Biochemist: The target is bacterial ribosome hibernation promoting factor: MKIKVTSRRIELSEDMKGRATMEIEKLGRFFDNIISASLVLTQDKHRFDGELTMNVSRSNLVAKASTEDMFATIEEVTDKMAAQLKKHKEKIKDRKQKGVASKKAKVELTTSVDDVEL

The starting design is a 74-residue minibinder: SRLAEAERRAAEAFRAVVRFFRERGLRYDQSGGDPDLDLYFAVRKLRKSRDPEYRRIARRALDAFDAYVEEARQ

The predicted pose of the binder on its target:
Amino acid sequence: MKIKVTSRRIELSEDMKGRATMEIEKLGRFFDNIISASLVLTQDKHRFDGELTMNVSRSNLVAKASTEDMFATIEEVTDKMAAQLKKHKEKIKDRKQKGVASKKAKVELTTSVDDVEL
Amino acid sequence: SRLAEAERRAAEAFRAVVRFFRERGLRYDQSGGDPDLDLYFAVRKLRKSRDPEYRRIARRALDAFDAYVEEARQ
């Protein structure tokens, strides 16, 4: 996945760029069909706006967020994108659950479905 | 290795969130077909809880996952 983080009317610190890159990379651990991601961050008065665009197979997904804190904007826009990616993945999945073992190593975050009653 | 260790810590932290849910009778959306992704969404939602304890356990798991992702980038 190619990641581009750009700013307008503000200078991003290395910490902010690193945080934005990290949040986008986390999505790549769950979604292995993301080709590219472009995040544009800007400031308007006391608000920080974020627009994240992702190229996913043949679709472009866009998420936007605006808050009074740049790190909160980064987190919110990536959370919104994650929800869109989940919906996009469900549309493709269509009942075909025999997964073709693919490539990207995923982190195993759970042990067994039995451990979660419900 | 550092990567394997970071992965182990992240997995342990997320398992702790699962235990936390079970102990309190909490439920989360598991309809997505990917248990790891479903849990990840649940933890991100838990981070936004009004309850400081819920926020704390969620932050601990997300920090451990961030550390794992950072190791994997290198």

How does it sit?

Structural biologist: Its second and third helices lie against the target's helices. Binder Leu37, Tyr40, Phe41 and Phe65 cover a patch around target Phe30 and Ala82, ringed by salt bridges, while the first helix and following loop reach the target's C-terminal tail. Every structure and outcome here is computed, with nothing measured in a lab.

Biochemist: Binder loop residue Asp34 forms a salt bridge with target Lys89. Is D34S predicted to harm or help the complex?

Structural biologist: Harm it. Serine only grazes Lys89, and binder Lys48 loses its bridge to target Asp79. The lost charge pairing probably matters in this pose.

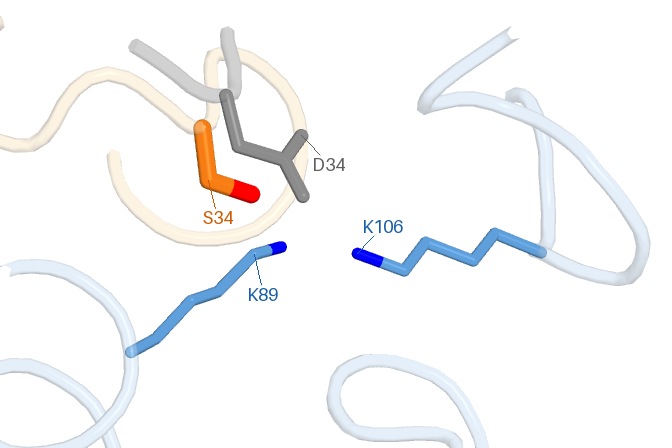
D34S near target Lys89 and Lys106, with the old side chain gray, the new one orange and target residues blue. The close-ups each come from a single predicted structure, whose polar contacts are dashed; the text goes by what most predictions agree on, which may be fewer bonds.

Biochemist: Leu37, in the second helix, rests against target Phe30, Phe31 and Lys86. Is L37I a poorer predicted binder than the incumbent, the best design so far?

Structural biologist: Yes, poorer. Isoleucine reaches the same residues, so the contacts don't explain it. Its branching near the backbone may suit this helical site less well.

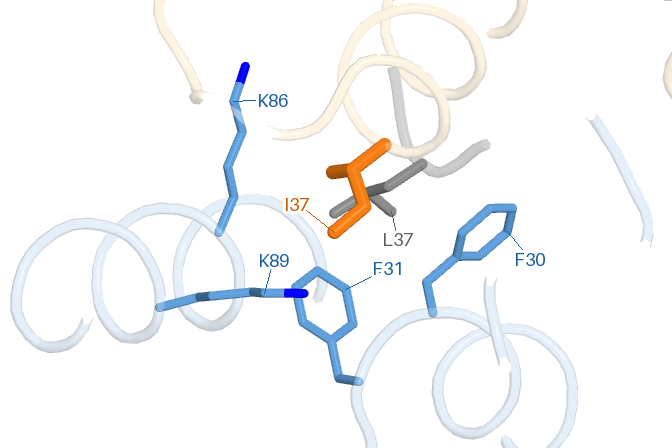
L37I with target Phe30, Phe31, Lys86 and Lys89.

Biochemist: Tyr68, in the third helix, hydrogen-bonds to target Arg29. What is the predicted verdict on Y68Q?

Structural biologist: Neither help nor hindrance, so tyrosine stays. The pose shifts and glutamine hardly reaches Arg29, suggesting the hydrogen bond is dispensable.

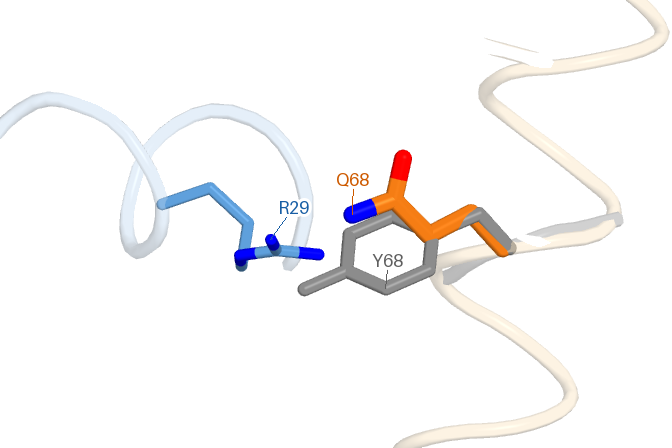
Y68Q beside target Arg29, with the old binder laid onto the new pose.

Biochemist: Phe14, in the first helix, leans on target Leu109. Is F14V expected to be harmful or helpful?

Structural biologist: Harmful. Valine finds no lasting contact, perhaps being too short. The binder repositions, with Phe21 and Arg27 gaining contacts on the target's tail, evidently without compensating.

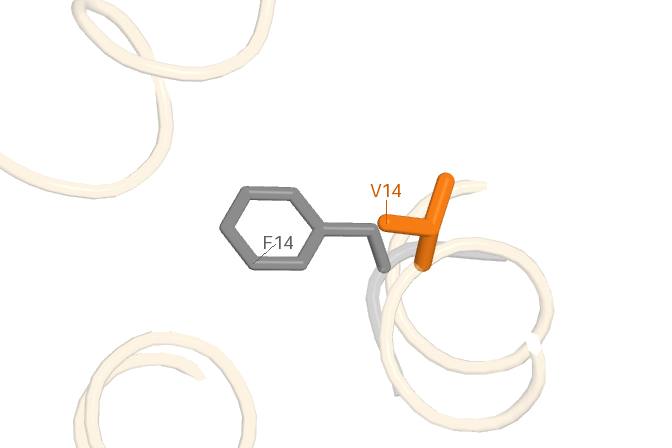
F14V in the new pose, with no target residue close enough to draw.

Biochemist: Tyr40, in the second helix, sits against target Phe30. Does Y40L weaken predicted binding?

Structural biologist: Yes, greatly. No reliable pose emerges, so there are no new contacts to interpret. Leucine apparently cannot supply what tyrosine does here.

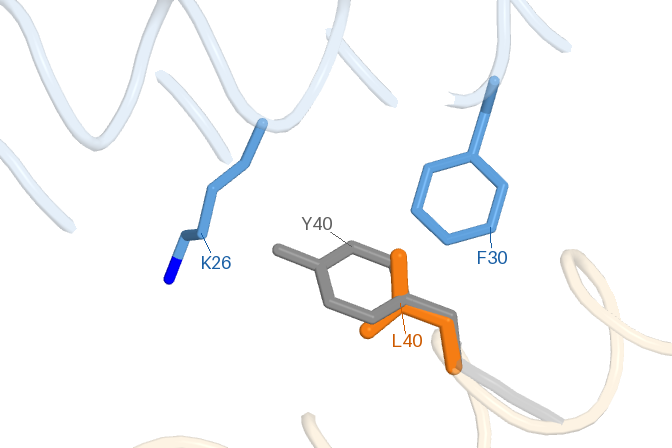
Y40L laid onto the earlier pose, near target Lys26 and Phe30.

Biochemist: Arg15, in the first helix, touches target Thr111. Is R15W a predicted help or hindrance?

Structural biologist: A hindrance. The pose moves and tryptophan has no consistent partner. A rigid ring may follow the tail less readily than flexible arginine.

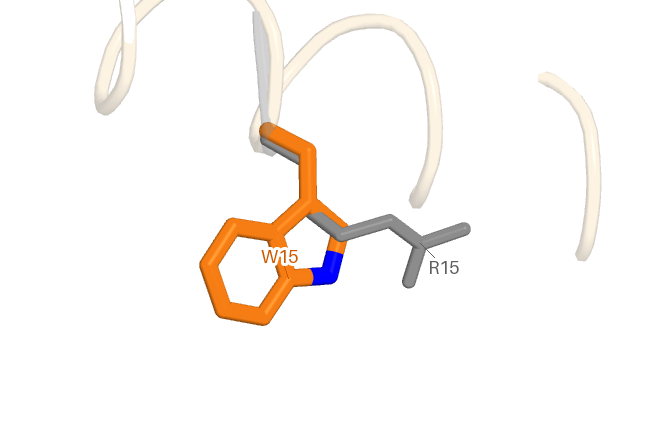
R15W in the new pose, with no target residue within drawing range.

Biochemist: Binder loop residue Gly33 just brushes target Lys93. Is G33Y modelled as harmful or helpful?

Structural biologist: Helpful, and it becomes the incumbent. Tyrosine lies against target Glu90 in a shifted pose. Binder Phe21 meets target Val113, Leu26 meets Thr111, and Gly25 makes a backbone hydrogen bond to Thr111. The added surface and tail contacts plausibly outweigh the loss of binder Asp34's salt bridge.

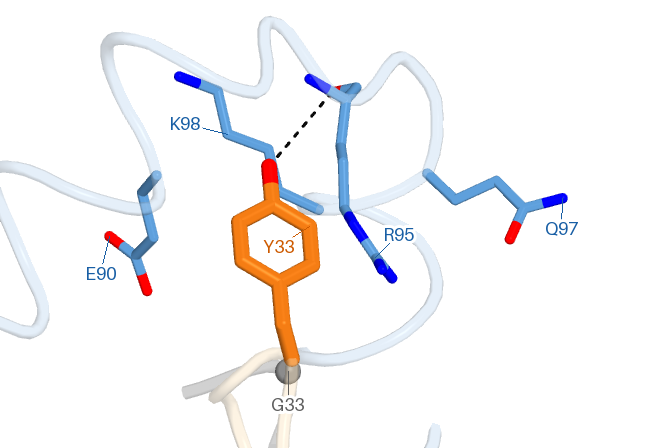
G33Y in the new pose, with target Glu90, Arg95, Gln97 and Lys98.

Biochemist: Binder loop residue Arg27 now touches target Leu109 and pairs backbone to backbone with Thr111 and Val113. Is R27F a poorer predicted binder?

Structural biologist: Yes. Phenylalanine keeps no stable target contact, and binder Asp66 leaves target Met22. Even backbone bonds can depend on the side chain, and a bulky hydrophobic ring may disfavor this pairing.

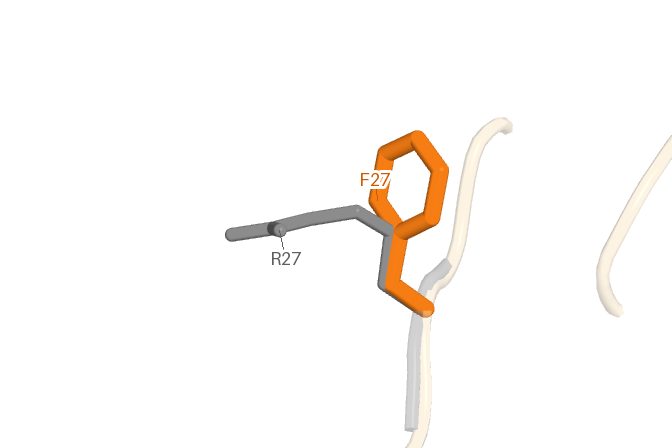
R27F in the new pose, with no target residue near enough to show.

Biochemist: Back to binder Leu37, on target Phe30, Phe31 and Lys86. How do the predictions judge L37Y?

Structural biologist: A major hindrance. Tyrosine keeps those neighbors, but the pose shifts, binder Gly25 and Leu26 release target Thr111, and binder Asp66 loses a bridge to target Arg19. Taken with isoleucine, this suggests a site fitted closely to leucine's shape.

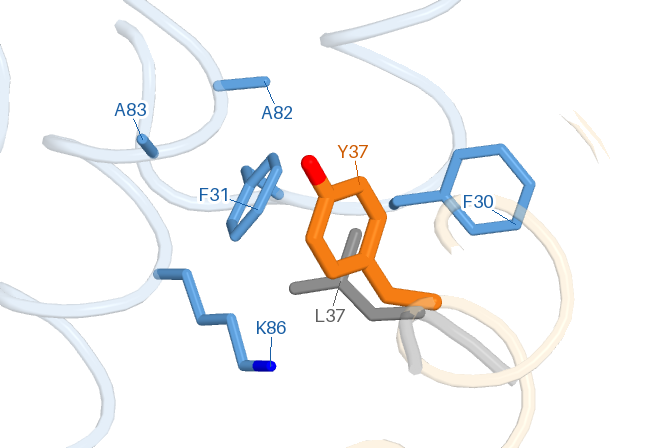
L37Y among target Phe30, Phe31, Ala82, Ala83 and Lys86.

Biochemist: Glu70, in the third helix, now only skims target Met22. Is E70Q predicted to harm or help?

Structural biologist: Neither, so the incumbent stands. Glutamine settles against Met22, while binder Asp66 leaves it and Leu26 leaves target Thr111. The charge here seems unimportant.

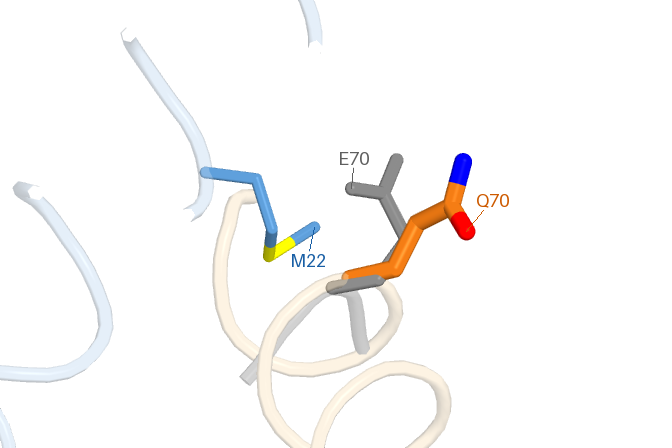
E70Q beside target Met22.

Biochemist: Arg44, in the second helix, bridges target Glu23 and Asp79, though close to positive Lys26. Is R44Y expected to bind more poorly?

Structural biologist: Yes, far more poorly. Tyrosine merely rests on Asp79, and binder Asp66 loses target Arg19. Pairing with those acids likely outweighs any repulsion from the lysine.

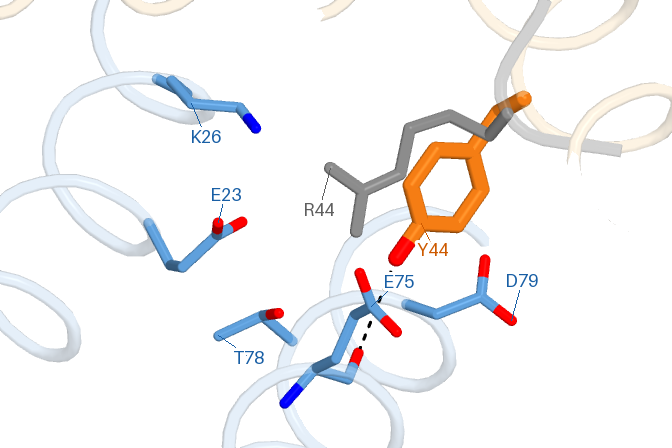
R44Y with target Glu23, Lys26, Glu75 and Asp79.

Biochemist: Binder Tyr68 both hydrogen-bonds to target Arg29 and lies against it. What is the computed verdict on Y68F?

Structural biologist: A help, and it is carried forward. Phenylalanine stays against Arg29, and binder Arg27 gains target Ser112. As with glutamine, the hydrogen bond seems unnecessary. A plain ring may suit the arginine better, though the gain could also come from the tail.

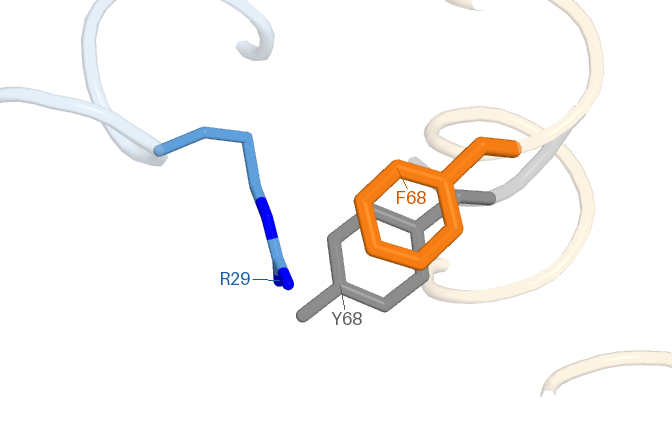
Y68F beside target Arg29.

Biochemist: Binder loop residue Leu26 lightly touches target Thr111, Val113 and Val116. Is L26R predicted to be harmful or helpful?

Structural biologist: Harmful. Arginine finds no steady partner and the pose shifts. Binder Asp34 regains target Lys89, but Arg27 loses target Ser112 and Lys48 loses target Asp79. A charge probably sits badly near those valines.

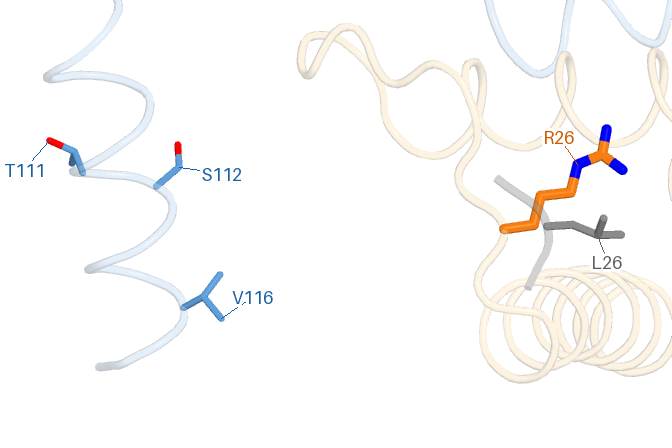
L26R with target Thr111, Ser112 and Val116.

Biochemist: Returning to binder Tyr40, against target Phe30, is Y40F a poorer predicted binder?

Structural biologist: Yes, much poorer. The ring still meets Phe30 while contacts with the tail rearrange. Since leucine also fares badly, the hydroxyl appears important, although the contacts don't reveal why.

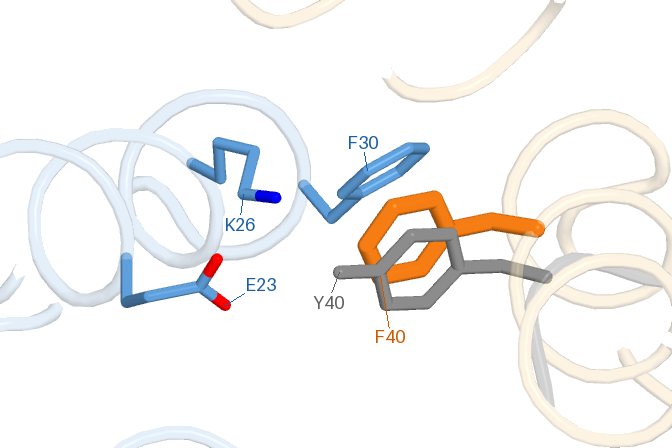
Y40F near target Glu23, Lys26 and Phe30.

Biochemist: Leu46, in the second helix, contacts target Leu118. Is L46H a modelled help or hindrance?

Structural biologist: A severe hindrance. Histidine keeps Leu118, adds target Val113 and hydrogen-bonds to Asp114, and other tail contacts appear, though binder Lys48 loses target Asp79. Those gains hardly explain such a drop; perhaps a polar ring disturbs hydrophobic packing.

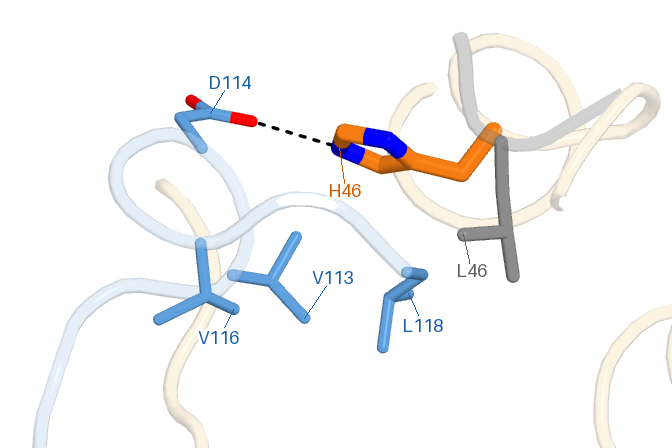
L46H with target Val113, Asp114, Val116 and Leu118.

Biochemist: Arg73, ending the third helix, lies along target Glu25. Is R73Y expected to harm or help?

Structural biologist: Harm. Tyrosine still touches Glu25, but binder Lys48 loses target Asp79 and Asp66 leaves target Met22. A positive side chain presumably complements the glutamate better.

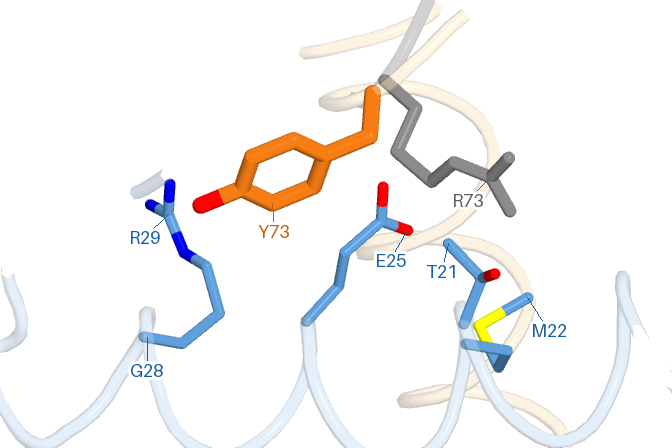
R73Y near target Thr21, Met22, Glu25 and Arg29.

Biochemist: Binder loop residue Arg50 makes glancing contact with target Glu117. Is R50H a poorer predicted binder?

Structural biologist: No, an equivalent one, and arginine stays. The pose shifts and histidine holds no regular contact, so that light touch probably contributes little.

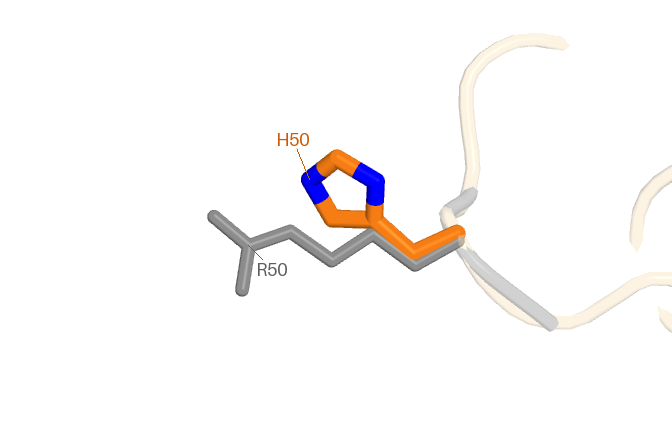
R50H in the new pose, with no target residue close enough to appear.

Biochemist: Asp66, in the third helix, bridges target Arg19 and Lys26 and touches Met22, near negative Glu23. What is the predicted verdict on D66E?

Structural biologist: A help, giving a new incumbent. Glutamate keeps those interactions, still near Glu23, and adds packing against Lys26, while binder Glu70 leaves Met22. The extra methylene likely improves the fit while preserving the charge.

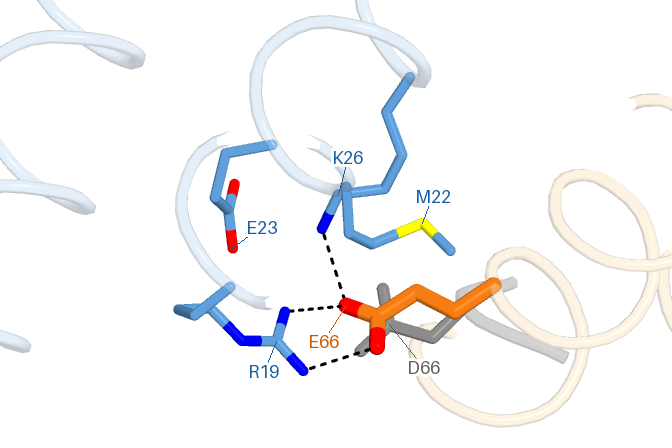
D66E with target Arg19, Met22, Glu23 and Lys26.

Biochemist: Binder Arg27 now touches target Thr110 and Ser112, hydrogen-bonds to Thr110's backbone, and retains its backbone pairing with Thr111 and Val113. Is R27N predicted to be harmful or helpful?

Structural biologist: Roughly neutral, so it isn't adopted. Asparagine trades Thr110 and Ser112 for target Leu109 but, unlike phenylalanine, preserves the backbone pairing. That pairing seems to matter more than the charge.

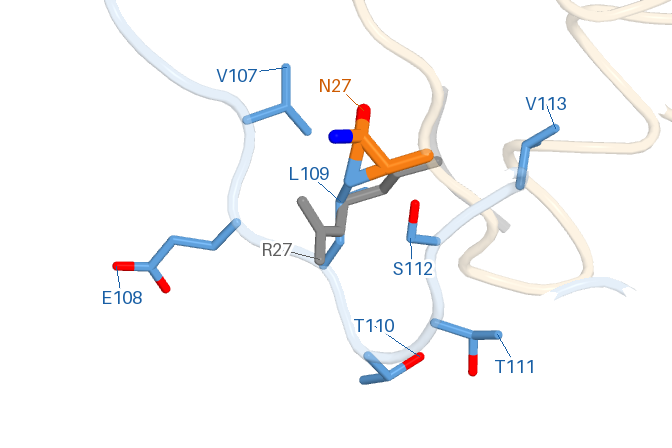
R27N alongside target residues Val107 through Val113.

Biochemist: Which design is best overall?

Structural biologist: The one carrying G33Y+D66E+Y68F, predicted to bind far better than the start, with a confidently modelled interface: SRLAEAERRAAEAFRAVVRFFRERGLRYDQSGYDPDLDLYFAVRKLRKSRDPEYRRIARRALDAFEAFVEEARQ

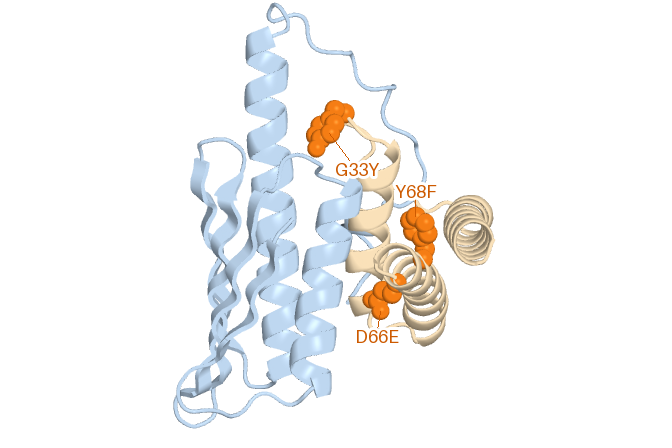
The final complex, with the target pale blue, the binder pale orange and side chains differing from the start as orange spheres.

Biochemist: What does this target want from a binder?

Structural biologist: The predictions favor a closely fitted center: binder Leu37 and Tyr40 against target Phe30, and Arg44 between target Glu23 and Asp79. Binder Phe41, Phe65 and Val69 add packing, and Asp38, Arg47 and Lys48 add salt bridges, though these go untested.

Around that center, they favor binder Tyr33 against target Lys89, Glu90 and Lys93, Glu66 between target Arg19 and Lys26, Phe68 on target Arg29, and Arg73 beside target Glu25. For the target's tail, they prefer leucines at binder positions 26 and 46, and a polar residue at 27 that preserves backbone pairing. Binder positions 50 and 70 look more tolerant.

The changes to avoid, by these predictions, are reshaping Leu37, removing Tyr40's hydroxyl, shrinking Phe14, neutralizing Asp34, putting polar side chains in place of the tail-facing leucines, and swapping the arginines at 15, 27, 44 or 73 for aromatic rings.